The site on this Catenulispora stress-response A/B barrel domain-containing protein posed a problem of mixed chemistry. Small alanines, a proline and phenylalanines lay among polar and charged side chains, so a binder had to cover nonpolar surface while compensating any polar groups it withdrew from water.

Target sequence: MIRSILLLKFTPEATEAQIDAFATALSQVPFERRRHFEFHRDARLTDDAMDAAVIADFDDEEAYRAWLDDPGHHKVRSEFLDPIRKQRERLLFRI

Starting minibinder, 94 residues: SNANADAIVEEFERQGKNSPEELKEMRKNLVGFFKFIEKVKEEVKNGEKKENLEIVISAMDIIYANFKDKKFDVKVLKKLLEENKKELEELAKQ

A model of the two together, with the target as the first chain:
């Protein structure tokens, strides 16, 4: 199983509603090979942290690559993430 | 307190396209979505943040389209989203 951690920093203009819409829409993309989904805001314990994390698990490498190409996932990214994303960092590992 | 999320998940359970684990995750996430909708209803009722109305409607449309495109029967989902959209629009007129 592949765990994906996506760390995000949002633009200063991003609103709570825009972030909530992204998290909700991403969580509701039907994808039978995704096993887990979490969205968390940073706890603001330091000045230099990212703003949020997306955690998702995939059955295997093929499932993750299919997720990258999923049209519903692409639409959520283009409609809700791209307008508010300043930075994106990613870590993928086996569990 | 999330009758909307429960109704949608029960309908998708009847369709048989999802495992019990998938239905559990779907319910958790739909609970969050209907909480987001309720938050925007309060903002609109108070005359605030018209852009948030458009944002939540766009989220409804994308969620609906993603289930429809994956060949789910979306009749229950559509009904509940349209009811909430109508309420939002009525609140925006006040």
């Amino acid at each position: 199983m592949i765990r994906s951690i996506l760390l995000l920093k949002f633009t200063p203009e991003a609103t709570e509603a825009q972030i909530d819409a992204f998290a909700t829409a991403l969580s509701q993309v039907p994808f039978e090979r995704r096993r887990h989904f979490e969205f968390h805001r940073d706890a603001r314990l330091t000045d230099d942290a990212m703003d949020a994390a997306v955690i998702a698990d995939f059955d295997d490498e093929e499932a993750y690559r299919a997720w990258l190409d999923d049209p519903g996932h692409h639409k959520v990214r283009s409609e809700f993430l791209d307008p508010i994303r300043k930075q994106r960092e990613r870590l993928l590992f086996r569990i | 307190s999330n009758a909307n999320a429960d109704a949608i998940v029960e309908e998708f359970e009847r369709q048989g396209k999802n495992s019990p684990e998938e239905l559990k995750e779907m319910r958790k996430n739909l609970v969050g979505f209907f909480k987001f909708i309720e938050k925007v209803k309060e903002e609109v009722k108070n005359g605030e943040k018209k852009e948030n109305l458009e944002i939540v409607i766009s989220a409804m449309d994308i969620i609906y389209a993603n289930f429809k495109d994956k060949k789910f029967d979306v009749k229950v989902l559509k009904k509940l989203l349209e009811e909430n959209k109508k309420e939002l629009e009525e609140l925006a007129k006040q």

All structures and binding effects were predicted by computation, and none was measured. At each step, substitutions were placed in the template, meaning the best design up to that point.

## Step 1: A59I and N66F

A59I and N66F, when placed in the template, shifted predicted binding unfavorably. On binder helix 3, A59 had grazed target A21 and F80, while N66 had rested against target G72. The variant could not be placed reliably on the target. Both side chains grew, so crowding was plausible, but neither could be blamed alone.

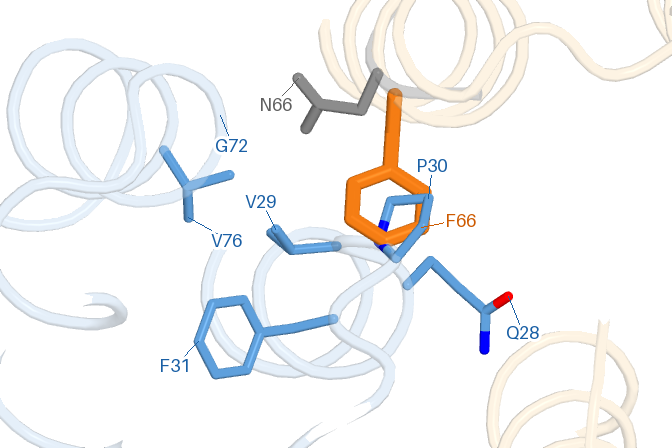
N66F laid onto the earlier pose, with the old side chain gray, the new one orange, and target residues including P30, G72 and V76 blue. Throughout, dashed lines are the polar contacts of just the one model drawn; some don't hold up in repeat predictions, and the text doesn't count them.

## Step 2: F67S

The F67S variant was predicted to bind far less avidly than the template. Binder F67, on helix 3, had lain against P30 in a target loop, and with serine no dependable complex emerged. Aromatic rings pair well with proline, and serine was probably too small to cover that surface.

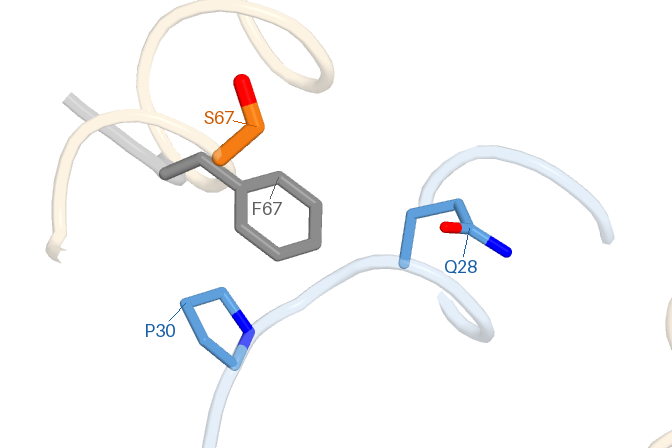
F67S beside target Q28 and P30.

## Step 3: F67V

In the model, F67V rendered the binder much less sticky toward the target. Valine kept the position facing target P30 nonpolar, yet the binding geometry became uncertain. This suggested that a short, branched hydrophobe could not supply the reach or flat face of a ring.

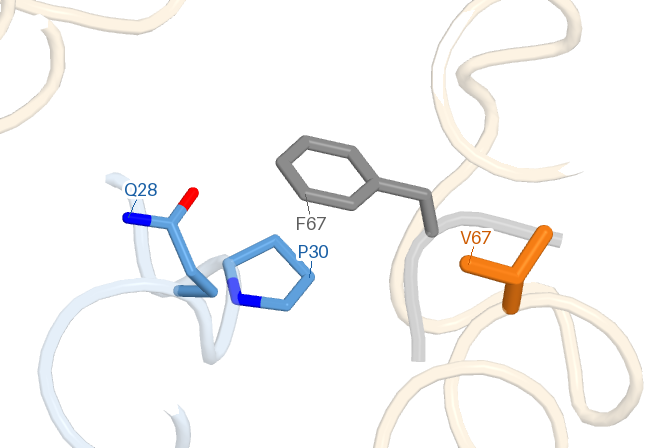
F67V beside target Q28 and P30.

## Step 4: F67Y

F67Y produced a large favorable shift in predicted binding. Tyrosine retained the contact with target P30 and added packing and a hydrogen bond with target Q28, although binder E22 lost its packing against target E32. Alongside serine and valine, this implied that the site favored a ring, best of all one with a polar tip. F67Y was carried forward.

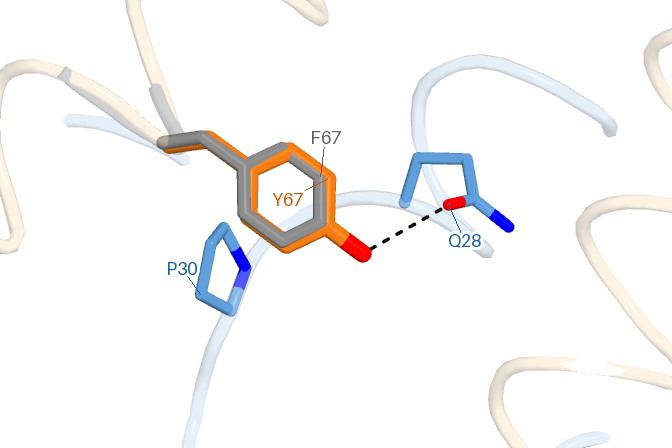
F67Y beside target Q28 and P30.

## Step 5: D69E

The D69E variant was expected to bind less avidly than the template. Binder D69, on helix 3, had formed a salt bridge with target K75, which glutamate only brushed. Since the charge was unchanged, the extra methylene probably put the carboxylate out of position.

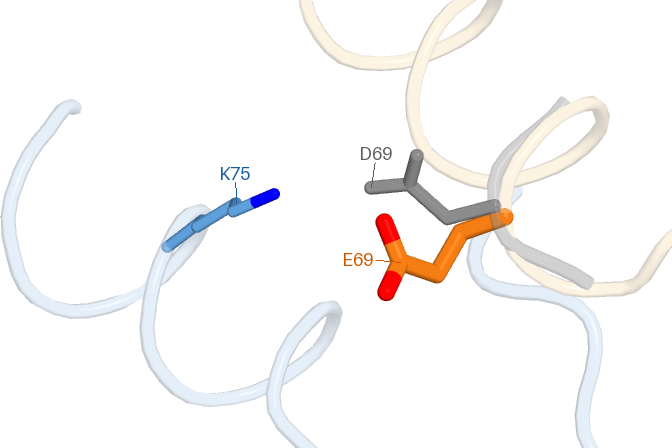
D69E near target K75.

## Step 6: K39H

K39H left the modelled binder far less sticky. K39, on binder helix 2, had made a salt bridge with target D20, and the variant had no trustworthy placement. Histidine, being shorter and mostly uncharged at neutral pH, was presumably a poor partner for aspartate.

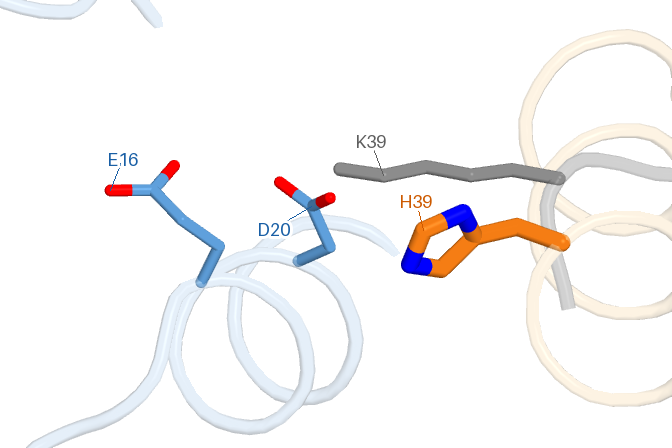
K39H with target E16 and D20.

## Step 7: N29E

Placed in the template, N29E shifted computed binding sharply for the worse. Binder N29, on helix 2, had sat against target S27, whereas glutamate found no lasting partner. Binder E22 also lost its salt bridge to target R35, and binder F36 its contact with target D20. The longer, charged side chain apparently disturbed the seating of the helix.

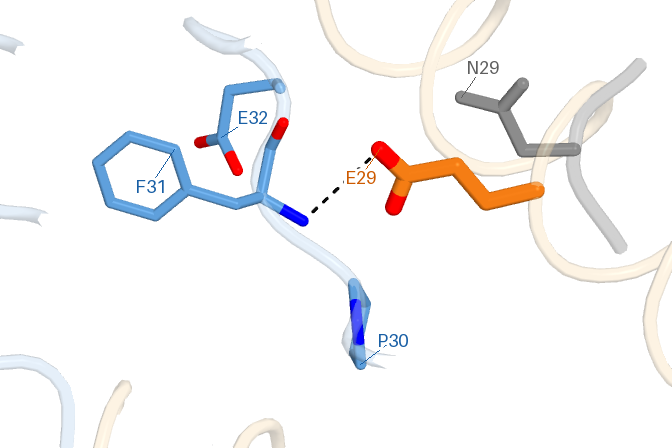
N29E with target P30, F31 and E32, the old binder laid onto the new pose.

## Step 8: K28V and F72I

The variant with K28V and F72I was predicted to bind much less avidly. Binder K28, on helix 2, had hydrogen-bonded to the backbone of target F37, and binder loop residue F72 had touched target P30. No reliable complex was obtained. Losing the amine, the ring or both could have been responsible.

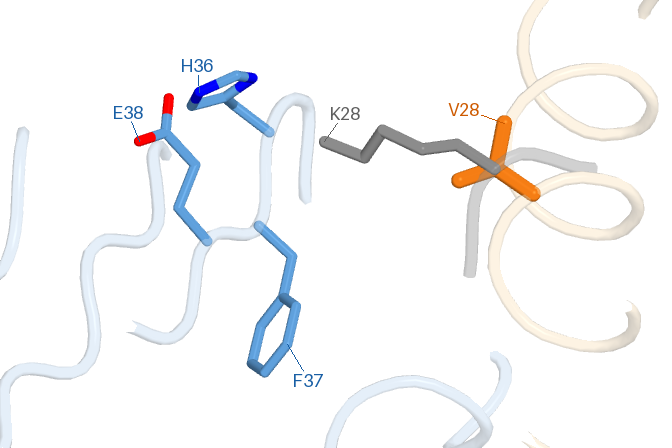
K28V near target H36, F37 and E38.

## Step 9: N29H and N66Y

Together, N29H and N66Y made the binder far less sticky in the prediction. Binder N29 had contacted target S27, while binder N66 had both touched target G72 and hydrogen-bonded to its backbone. The new contacts could not be assigned. Rings may have fitted poorly where compact amides had sat, though their effects were not separated.

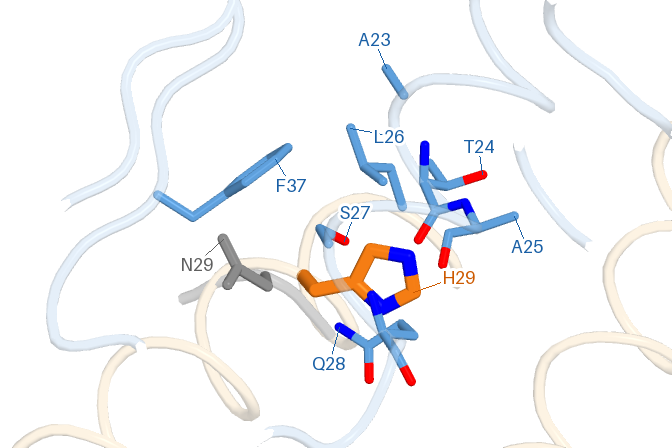
N29H laid onto the earlier pose, near target residues including T24, S27 and F37.

## Step 10: F33H

F33H caused a large unfavorable shift in predicted binding. Binder F33, on helix 2, had covered target T24, and the variant lacked a well-defined bound position. The smaller, more polar imidazole was probably a worse match for threonine's methyl group.

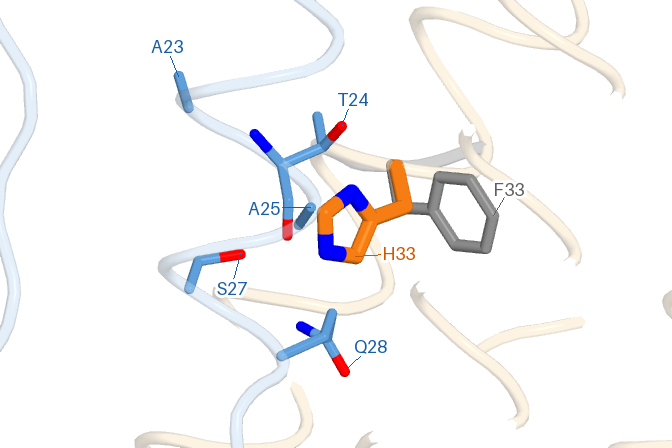
F33H laid onto the earlier pose, near target residues including T24, S27 and Q28.

## Step 11: K39A and I63M

With K39A and I63M, the binder was expected to hold the target far less avidly. Alanine removed the charge that had paired with target D20. On binder helix 3, flexible methionine replaced a branched side chain that had fitted against target A25 and Q28. The resulting complex was too uncertain to show which mattered more.

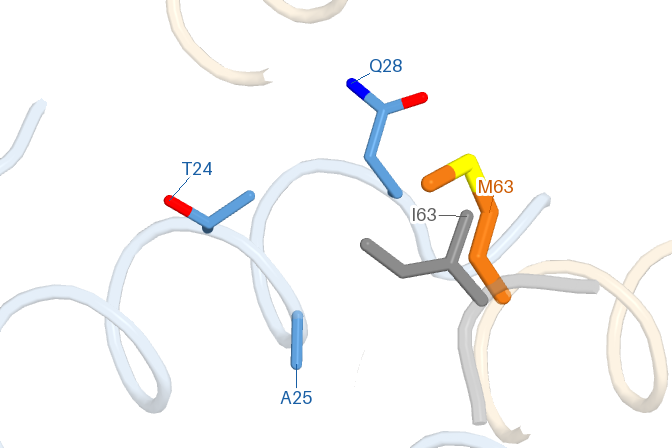
I63M with target T24, A25 and Q28.

## Step 12: F36S

F36S rendered the modelled binder less sticky. On binder helix 2, F36 had spanned target A17, D20, A21 and T24. Serine instead hydrogen-bonded to D20, and the salt bridges from binder E22 to target R35 and binder K39 to target D20 disappeared. The new bond apparently did not repay these losses.

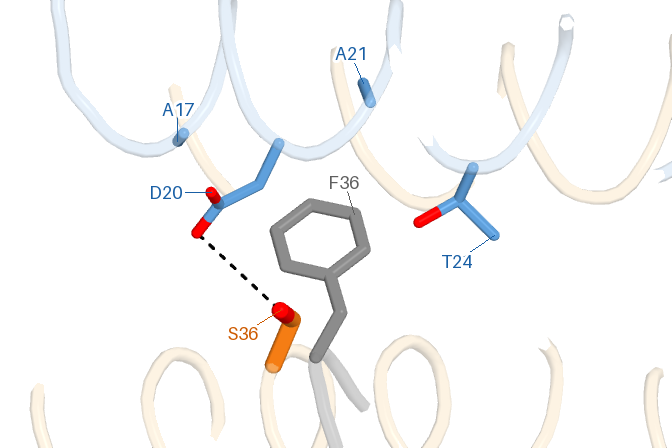
F36S with target A17, D20, A21 and T24.

## Step 13: G47K

Introducing G47K shifted computed binding strongly in the unfavorable direction. G47 lay in a binder loop without persistent target contact, so contacts did not explain the result or the variant's uncertain placement. The loop may have needed backbone angles that glycine adopts most easily.

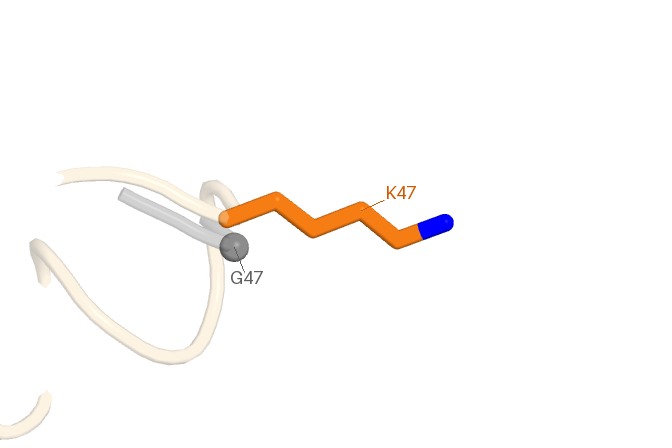
G47K laid onto the earlier pose, with no target residue close enough to draw.

## Step 14: F36Y and F72N

The variant carrying F36Y and F72N was predicted to bind far less avidly. It added a hydroxyl to the binder ring facing target A17, D20, A21 and T24, and removed a ring from beside target P30. No convincing bound arrangement remained. Either increase in polarity might have been costly, but neither was tested alone.

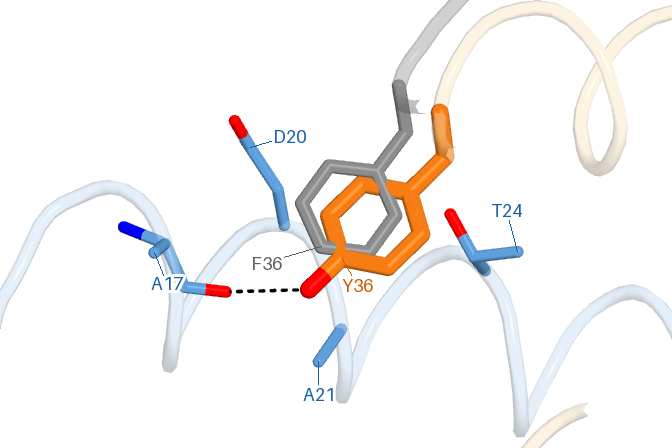
F36Y with target A17, D20, A21 and T24.

## Step 15: N18L and M26K

N18L and M26K made the binder stickier in the model. Binder loop position 18 had no stable target contact before or after. On helix 2, M26 had only skimmed target Q28, whereas K26 packed against it, made a backbone hydrogen bond with it, and hydrogen-bonded to the backbones of target S27 and V29. Binder E25 gained contact with target F37.

Against this, K26 lay near the like charge of target R34, and binder E22 and K39 lost their salt bridges. Lysine's amine suits exposed carbonyls, which offered a possible explanation, although neither substitution was isolated. Both were carried forward.

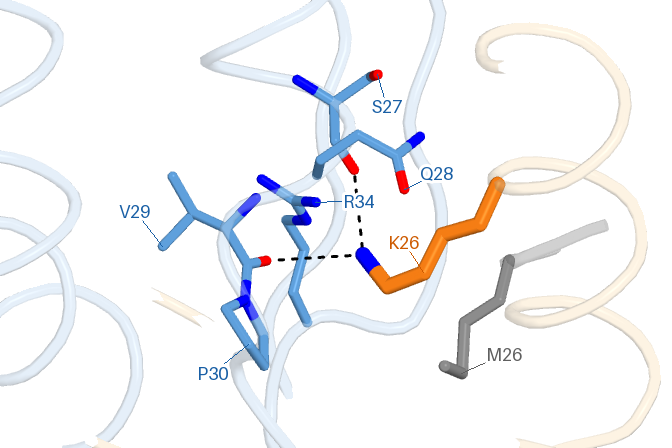
M26K with target S27, Q28, V29, P30 and R34.

## Step 16: L30P and F33W

L30P and F33W, placed in the template, greatly weakened predicted binding. Binder L30 and F33 had rested on target Q28 and T24, respectively, and the variant could not be positioned with confidence. Proline could have distorted helix 2, tryptophan could have been too bulky, or both.

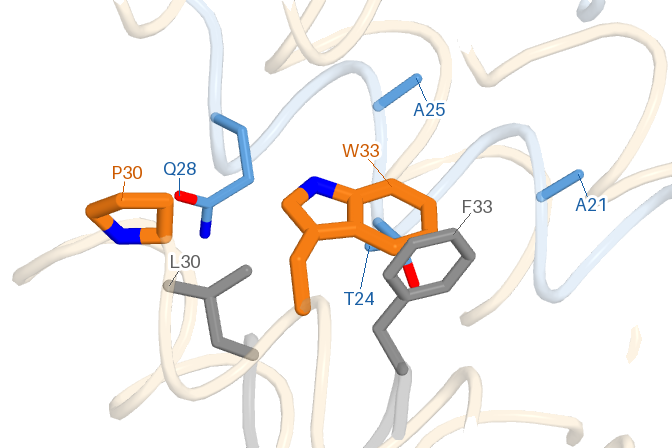
L30P and F33W laid onto the earlier pose, with target A21, T24, A25 and Q28.

## Step 17: E22D

The E22D variant was expected to bind more avidly than the template. On binder helix 2, E22 had made only glancing contact with target F31 and R34, while D22 formed a salt bridge with R34. Binder L18 now met target P30, and binder S19 and Y67 gained hydrogen bonds to the backbones of target R34 and Q28, respectively.

In exchange, binder E25 lost a hydrogen bond to the target F37 backbone, and binder F36 lost its packing on target D20 and A21. The shorter acid seemingly let the binder settle closer to the target loop. E22D was kept.

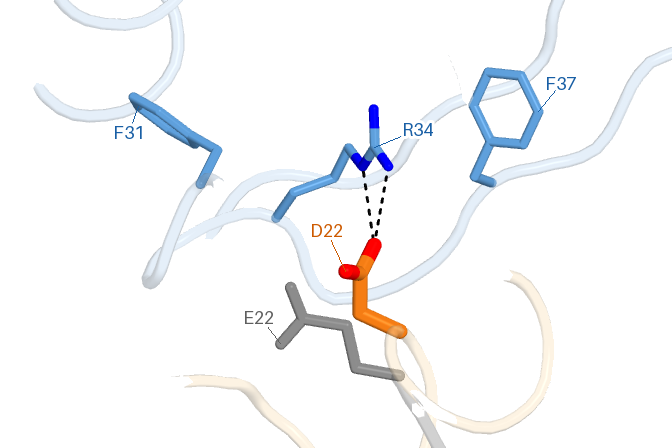
E22D with target F31, R34 and F37.

## What the predictions favored

The best design combined N18L, E22D, M26K and F67Y. It ranked far above the start in predicted binding, and its interface was modelled with confidence.

Final sequence: SNANADAIVEEFERQGKLSPEDLKEKRKNLVGFFKFIEKVKEEVKNGEKKENLEIVISAMDIIYANYKDKKFDVKVLKKLLEENKKELEELAKQ

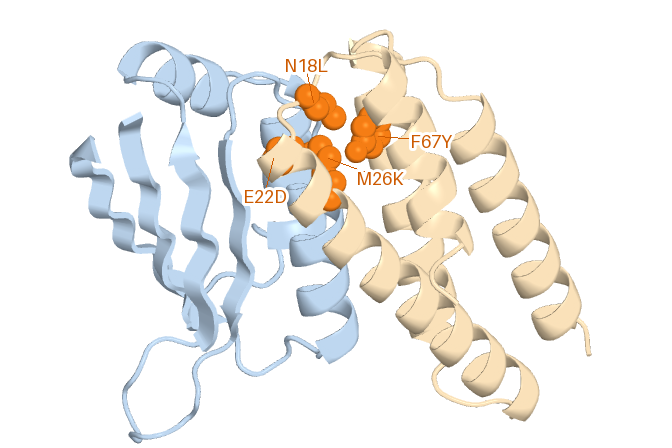
The final complex, with the target pale blue, the binder pale orange, and side chains that differ from the start as orange spheres.

The predictions favored a binder that surrounded target P30 with nonpolar surface while hydrogen-bonding to the nearby backbone. Tyrosine at binder position 67 did both, supported by L18, F72 and K70, which also paired with target D70. Binder K26 supplied further bonds to that backbone. Aspartate was preferred to glutamate at binder positions 22 and 69, opposite target R34 and K75.

Along the target helices, the favored binder kept phenylalanines at 33 and 36, compact neutral amides at 29 and 66, and aliphatic side chains at 30, 55, 59, 62 and 63. The predictions argued against small residues at 67, serine at 36, histidine at 33 or 39, glutamate at 29 and lysine in place of loop G47. More tentatively, since the evidence came from paired substitutions, they disfavored rings at 66, loss of the ring at 72 and proline within helix 2.